# Substitutions in a nanobody against a Capnocytophaga antitoxin

The target is a ribbon-helix-helix domain protein from Capnocytophaga, the antitoxin component of a toxin-antitoxin system.

Target sequence, possibly a single domain: MLLEEEFEKALSLKEEPKSSLLMIDLVLLARSENISDKEIKATLRHLFVKYYEEGNNNNGESRDKADKIADLLDAIEYDRV

Starting nanobody, numbered sequentially: QVQLQESGGGLVQAGDSLRLSCTTSGSTSGINIVGWFRQAPGEEREFGASIFTDDDTLYADSVKGRFTISRDNAKNTVYLQMNSLKAEDTAVYYCAAGSNIRGVFGDNFDYWGQGTQVTVSS

The predicted pose of the binder on its target:
């Protein structure tokens, strides 16, 4: 599975809660394919940096993506996903 | 409560290397990120590098490939190895610690050191 690409596709969906639910489903799918939480978190951290920096270039959509990623990372850290 | 103390700053020549240290003391409960930030005169403080408790790392594009963050848990110390230094790396370097990735770029981390000056002359 190309985890980074799948997260980016889910983040590109404009419909909530569909986008957020797909992000959660991707975490669960990655685990079922034996991708470690360490690798999942590393992928999400990398994407956070990418979209946060894009948001600084007057891209509010990228800032929203970064916020979703931060929320998902927090959910993983506190065992809510 | 956590206290952070930076060391290792100084005056160096362009192309030189320098290693900064950040020593933590006190309770580290709730801290999962330690990072290095820098602030040049007249500029906003900016992210340099961070290390997570699972040893994952992040770098700003401006330092990627030149700086390396690492940790020695036995010494409660996080290091920033800075290679191929340039004049634009001149800044006060701050160590900071927190729990939320948003702190990496815009939110304040919970704990900050006093800063150490790095000056790179050409």
């Amino acid at each position: 599975m190309l985890l980074e690409e799948e997260f980016e596709k889910a983040l590109s969906l404009k419909e909530e809660p569909k986008s957020s639910l797909l992000m959660i489903d991707l975490v669960l799918l990655a685990r079922s394919e034996n991708i470690s939480d360490k690798e999942i978190k590393a992928t999400l951290r990398h994407l956070f940096v990418k979209y946060y920096e894009e948001g600084n270039n007057n891209n509010g959509e990228s800032r929203d993506k970064a916020d979703k990623i931060a929320d998902l990372l927090d959910a993983i850290e506190y065992d809510r996903v | 409560q956590v206290q952070l103390q930076e060391s290792g700053g100084g005056l160096v020549q362009a192309g030189d290397s320098l290693r900064l240290s950040c020593t933590t003391s006190g309770s580290t409960s709730g801290i999962n990120i330690v990072g290095w930030f820098r602030q040049a005169p007249g500029e906003e403080r900016e992210f340099g590098a961070s290390i997570f408790t699972d040893d994952d790392t992040l770098y700003a594009d401006s330092v990627k490939g030149r700086f390396t963050i690492s940790r020695d848990n036995a010494k409660n110390t996080v290091y920033l190895q800075m290679n191929s230094l340039k004049a634009e790396d001149t800044a006060v370097y701050y160590c900071a610690a927190g729990s939320n990735i948003r702190g990496v770029f815009g939110d304040n981390f919970d704990y900050w050191g006093q800063g150490t000056q790095v000056t790179v002359s050409s």

All structures and all effects of substitutions are inferred from computational predictions rather than measured.

## Design 1

Q: What happens with tyrosine in place of Phe52 and glycine in place of Asp56, both in the binder's CDR2?

A: Predicted binding is far weaker, so the starting design remains the reference. Phe52 and Asp56 both rest against target Arg45, with Asp56 also forming a salt bridge to it and touching target Ala42. The variant has no reliable pose, and neither substitution can be blamed separately.

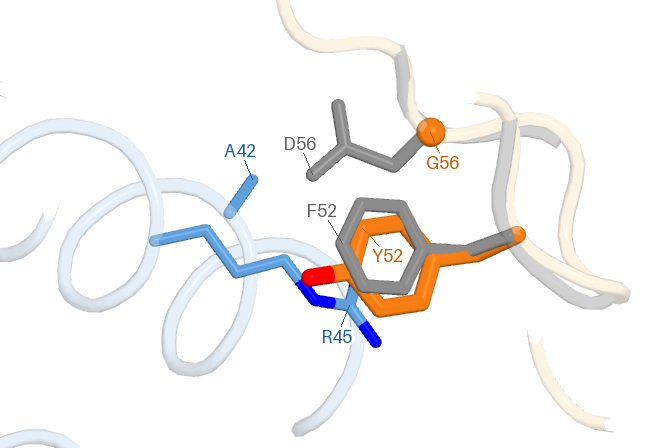
Tyr52 and Gly56 are overlaid on the reference pose near target Ala42 and Arg45, with old side chains gray, new ones orange and target residues blue. Dashes in these pictures mark polar contacts in a single prediction; only those that persist from model to model count as bonds in the text.

## Design 2

Q: How does asparagine in place of Asp54 in CDR2 affect binding?

A: It is predicted to be strongly deleterious. Asp54 makes a salt bridge with target Arg45 and a backbone hydrogen bond to target Lys38. Asparagine is similar in shape but neutral, and the variant cannot be placed with confidence, which suggests that the charge matters.

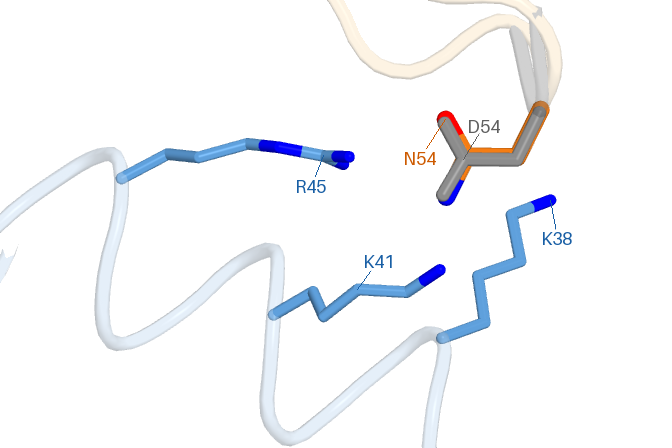
Asparagine in place of Asp54 is superimposed on the reference pose beside target Lys38, Lys41 and Arg45.

## Design 3

Q: What follows from serine in place of Asn100 in CDR3?

A: The substitution is expected to enhance affinity, and this design becomes the reference. Asn100 has no consistent partner, whereas Ser100 hydrogen-bonds to target Asp74. Binder Ser99 gains a backbone hydrogen bond to target Tyr78, while binder Phe105 loses contact with target Glu53. A smaller polar residue may let the loop settle more comfortably.

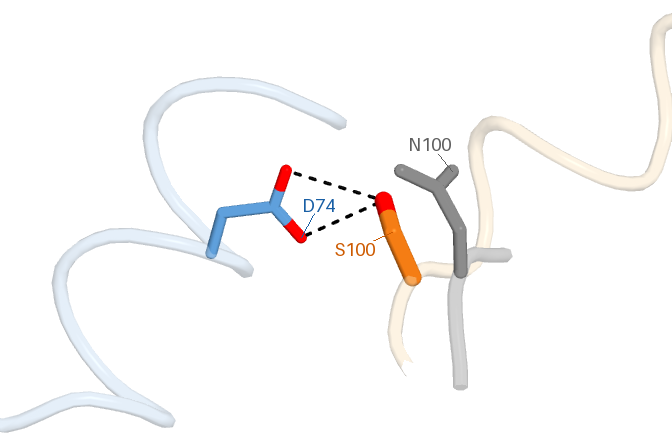
Serine in place of Asn100 is shown with target Asp74.

## Design 4

Q: What does arginine in place of Phe109 in CDR3 do?

A: It is predicted to strengthen binding, so Arg109 joins Ser100 in the reference. Neither residue at 109 contacts the target consistently. Elsewhere, framework Phe47 now meets target Val49, while Ser100 loses its hydrogen bond to target Asp74 and binder Ile101 loses contact with target Arg45. These shifts do not clearly explain the gain.

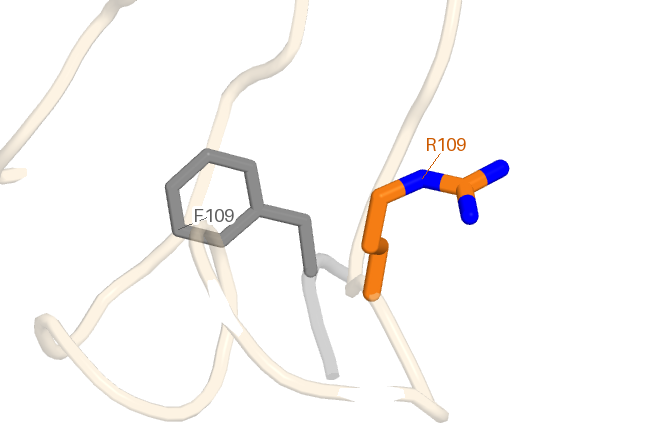
Arginine in place of Phe109 is shown with no target residue close enough to draw.

## Design 5

Q: How does the binder fare with glutamate in place of Asp56 in CDR2 and lysine in place of Ser99 in CDR3?

A: It is expected to be a weaker binder. Glu56 still touches target Ala42 but lacks the salt bridge to target Arg45. Lys99 makes a backbone hydrogen bond to target Tyr78, which Ser99 now only grazes. The longer acid may fit Arg45 poorly, although either substitution could be responsible.

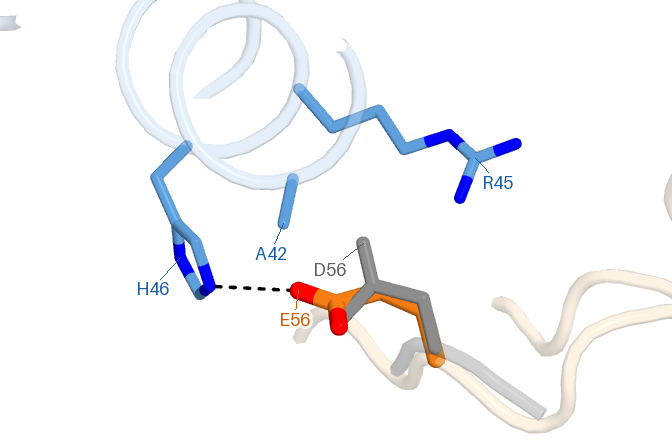
Glutamate in place of Asp56 appears with target Ala42, Arg45 and His46.

## Design 6

Q: What is the effect of isoleucine in place of Val104 in CDR3?

A: It is predicted to be neutral, and the reference stands. Neither side chain engages the target steadily in this comparison, so the extra carbon probably has little to act on. Binder Ile101 regains contact with target Arg45 without evident benefit.

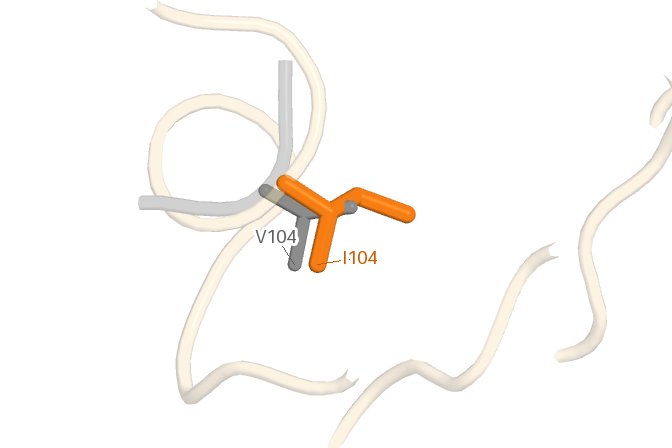
Isoleucine in place of Val104 appears with no target residue in drawing range.

## Design 7

Q: What happens with glutamate in place of Phe105 in CDR3?

A: Predicted binding is weaker, so the reference keeps Phe105. Its ring lies against target Phe48 and Tyr52. In this design Glu105 loses that packing and brings a negative charge near target Asp67. These costs seem to outweigh the restored contacts of binder Ser100 with target Asp74 and binder Ile101 with target Arg45.

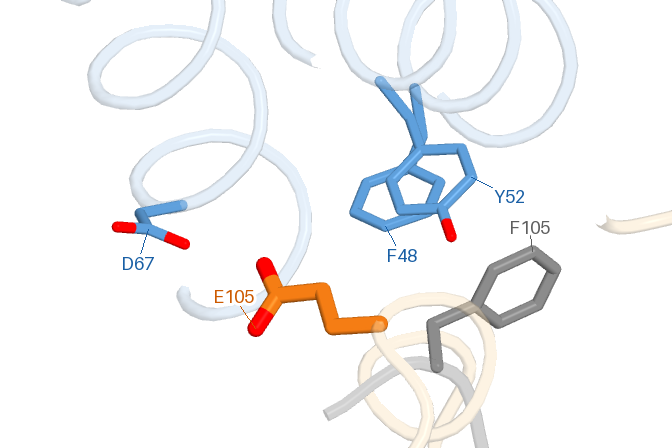
Glutamate in place of Phe105 is drawn with target Phe48, Tyr52 and Asp67.

## Design 8

Q: How does aspartate in place of Asn32 in CDR1 compare with the reference?

A: Predicted binding is about the same, and Asn32 stays. It only brushes target Glu77. Aspartate puts a like charge near that glutamate, but the position may be too peripheral for repulsion to matter.

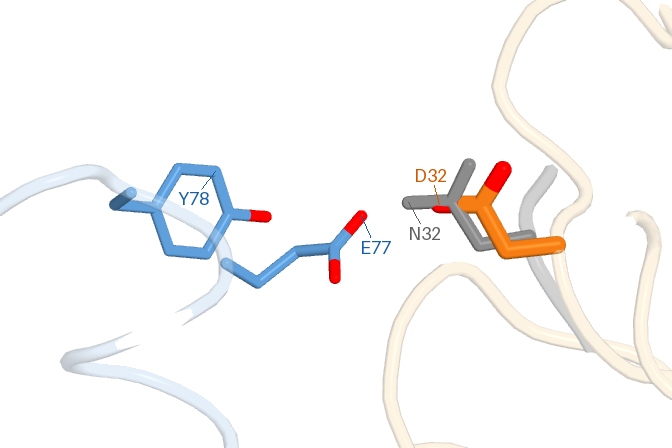
Aspartate in place of Asn32 is shown near target Glu77 and Tyr78.

## Design 9

Q: What does isoleucine in place of Leu58 in CDR2 do?

A: It is expected to leave affinity essentially unchanged and is not retained. Both isomers sit against target Arg45, His46 and Val49, apparently covering this patch equally well. Framework Asp61 gains a backbone hydrogen bond to target Glu53, and binder Arg102 gains packing against target Asp67, to no clear advantage.

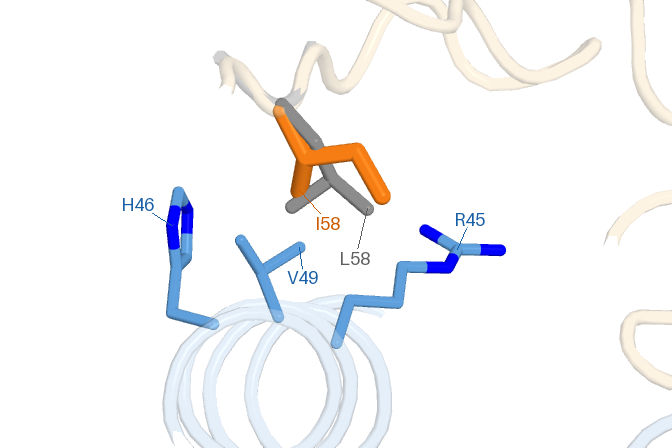
Isoleucine in place of Leu58 appears with target Arg45, His46 and Val49.

## Design 10

Q: What follows from proline in place of Asp56 in CDR2 together with isoleucine in place of Phe105 in CDR3?

A: The pair is predicted to weaken binding greatly, and no dependable pose emerges. Proline cannot reproduce Asp56's salt bridge to target Arg45 and restricts the backbone. Isoleucine removes the ring that meets target Phe48 and Tyr52. Either or both could account for the loss.

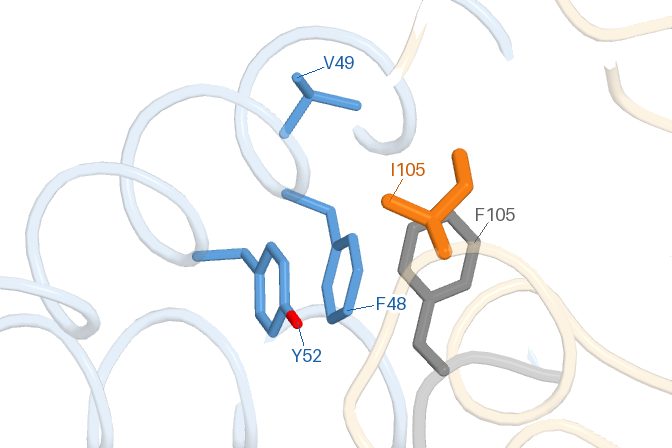
Isoleucine in place of Phe105 is shown with target Phe48, Val49 and Tyr52.

## Design 11

Q: How does the binder respond to glutamine in place of Phe52 in CDR2?

A: Predicted binding is much weaker. Gln52 still touches target Arg45, as Phe52 does, so contact alone does not explain the result. An aromatic face can form a cation-π interaction with arginine, and a flexible amide is probably a poor substitute.

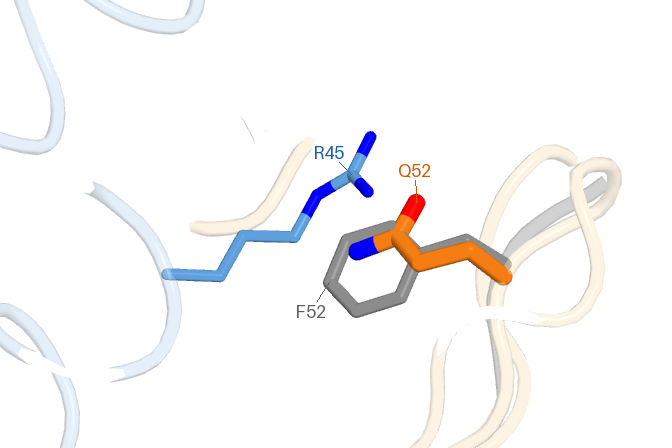
Glutamine in place of Phe52 is drawn beside target Arg45.

## Design 12

Q: What happens with tyrosine in place of Asp54 in CDR2 and arginine in place of Ser99 in CDR3?

A: Together they are expected to reduce affinity sharply. Tyr54 forfeits the salt bridge to target Arg45 and scarcely reaches target Lys38, while binder Asp56 loses contact with target Ala42. Arg99 lies more fully against target Tyr78 than serine does. New hydrogen bonds also link binder Asn32 to target Glu77, and the backbone at binder Ile101 and Arg102 to target Asp74. The lost salt bridge plausibly outweighs these gains, consistent with Design 2, though Arg99's effect is not isolated.

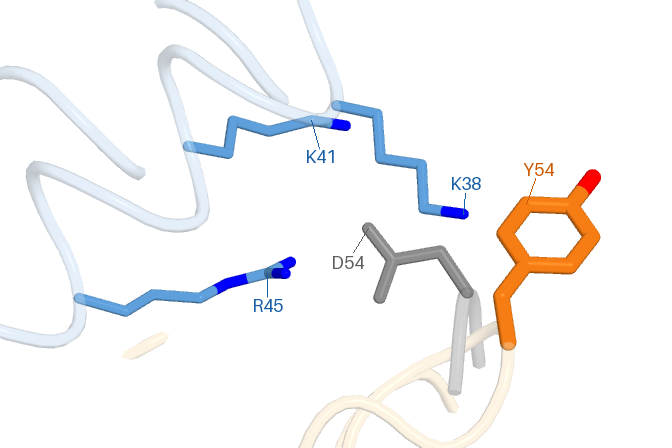
Tyrosine in place of Asp54 appears with target Lys38, Lys41 and Arg45.

## Design 13

Q: What is the effect of valine in place of Leu58 in CDR2?

A: The substitution is predicted to be neutral, so Leu58 remains. The shorter valine keeps contact with target Arg45 and Val49 but no longer reaches His46, suggesting that this last contact is dispensable. Binder Arg102 adds packing against target Asp67.

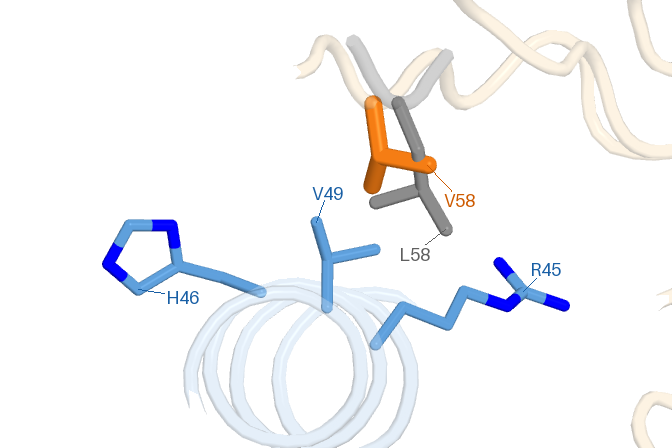
Valine in place of Leu58 is shown with target Arg45, His46 and Val49.

## Design 14

Q: How does the binder fare with serine in place of Gly103 and glutamate in place of Phe105, both in CDR3?

A: It is expected to be a stronger binder, and both substitutions enter the reference. Like glycine, Ser103 has no steady target partner. Glu105 remains near target Asp67, but this time it preserves phenylalanine's packing against target Phe48 and Tyr52. Binder Asp54, Asp61 and Ile101 gain contacts with target Lys38, Glu53 and Arg45, respectively, while binder Arg102 loses its hydrogen bond to the Asp67 backbone.

Only Ser103 distinguishes this design from Design 7, so serine is predicted to be beneficial when Glu105 is present, perhaps by restraining the loop. Its effect alongside Phe105 is untested.

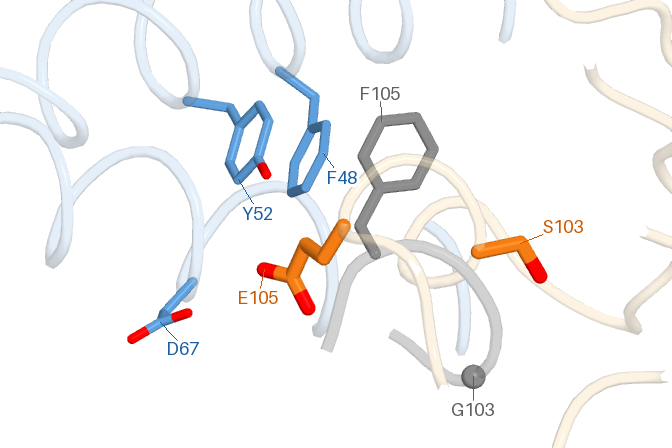
Serine in place of Gly103 and glutamate in place of Phe105 appear with target Phe48, Tyr52 and Asp67.

## Design 15

Q: What does asparagine in place of Phe52 in CDR2 do?

A: It is predicted to be highly deleterious. The ring that rests on target Arg45 is gone, and the binder's placement becomes uncertain. As with glutamine, an amide seems unable to replace that aromatic surface.

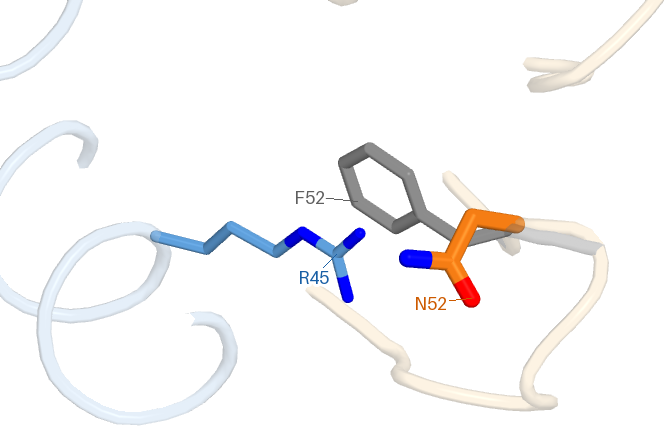
Asparagine in place of Phe52 is overlaid on the reference pose next to target Arg45.

## Design 16

Q: What follows from valine in place of Ser100 in CDR3?

A: Predicted binding is far weaker, with no trustworthy pose. Ser100 only skims target Asp74 in the reference, so lost contact hardly explains so large an effect. A branched, nonpolar side chain may distort the loop or sit poorly beside the acid.

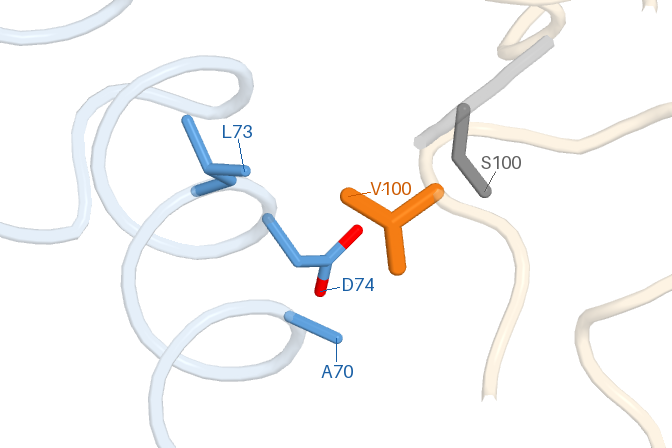
Valine in place of Ser100 is drawn with target Ala70, Leu73 and Asp74.

## Design 17

Q: How does tryptophan in place of Leu58 in CDR2 affect binding?

A: It is expected to reduce affinity severely. Leu58 fits against target Arg45, His46 and Val49, whereas the variant finds no convincing pose. Since isoleucine and valine are tolerated, the indole is probably too bulky.

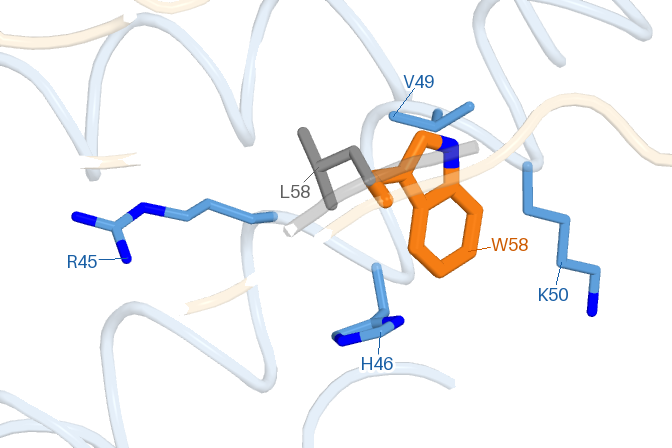
Tryptophan in place of Leu58 appears with target Arg45, His46, Val49 and Lys50.

## Design 18

Q: What happens with valine in place of Ile101 in CDR3?

A: Predicted binding hardly changes, and the reference keeps Ile101. Valine loses contact with target Arg45 but still covers target Phe48, Ala70 and Leu73, probably the more important patch. Binder Ser100 regains its hydrogen bond to target Asp74.

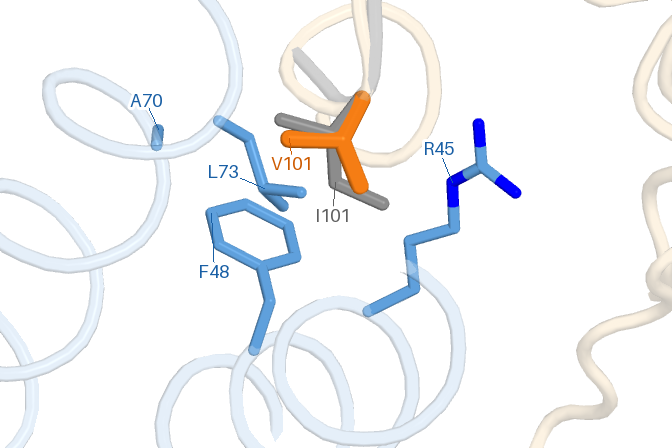
Valine in place of Ile101 is shown with target Arg45, Phe48, Ala70 and Leu73.

## The final design and what the target favors

Design 14 is the best overall. It carries Ser100, Ser103, Glu105 and Arg109, its interface is modelled with confidence, and its predicted binding is far stronger than that of the starting design.

Final sequence: QVQLQESGGGLVQAGDSLRLSCTTSGSTSGINIVGWFRQAPGEEREFGASIFTDDDTLYADSVKGRFTISRDNAKNTVYLQMNSLKAEDTAVYYCAAGSSIRSVEGDNRDYWGQGTQVTVSS

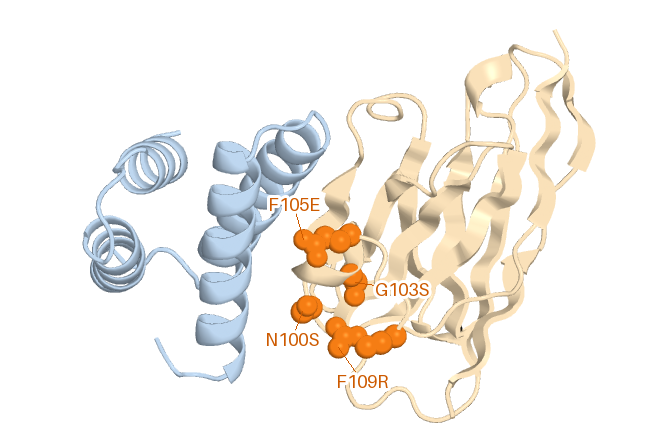
The final complex shows the target in pale blue and the binder in pale orange, with side chains that differ from the start as orange spheres.

The predictions favor a CDR2 that surrounds Arg45, on a target helix, with phenylalanine at 52, aspartate at 54 and a modest aliphatic side chain at 58. Aspartate also appears preferred at 56, although it is only ever replaced alongside another substitution. In the final model, both Asp56 and the backbone at binder Thr57 hydrogen-bond to target His46.

In CDR3, they favor isoleucine or valine at 101 against target Phe48, Ala70 and Leu73, and a small polar serine at 100. Binder Arg102, never varied, forms salt bridges with target Asp67 and Asp71. Binder Val104 and Glu105 cover target Phe48 and Tyr52 in the final model, with the glutamate favored only alongside Ser103. Arginine is preferred to phenylalanine at 109 despite making no steady contact.

The predictions argue against amides at 52, loss of the charge at 54, tryptophan at 58, valine at 100 and glutamate at 105 while 103 is still glycine. They favor preserving the binder's arrangement around target Arg45 over adding contacts elsewhere.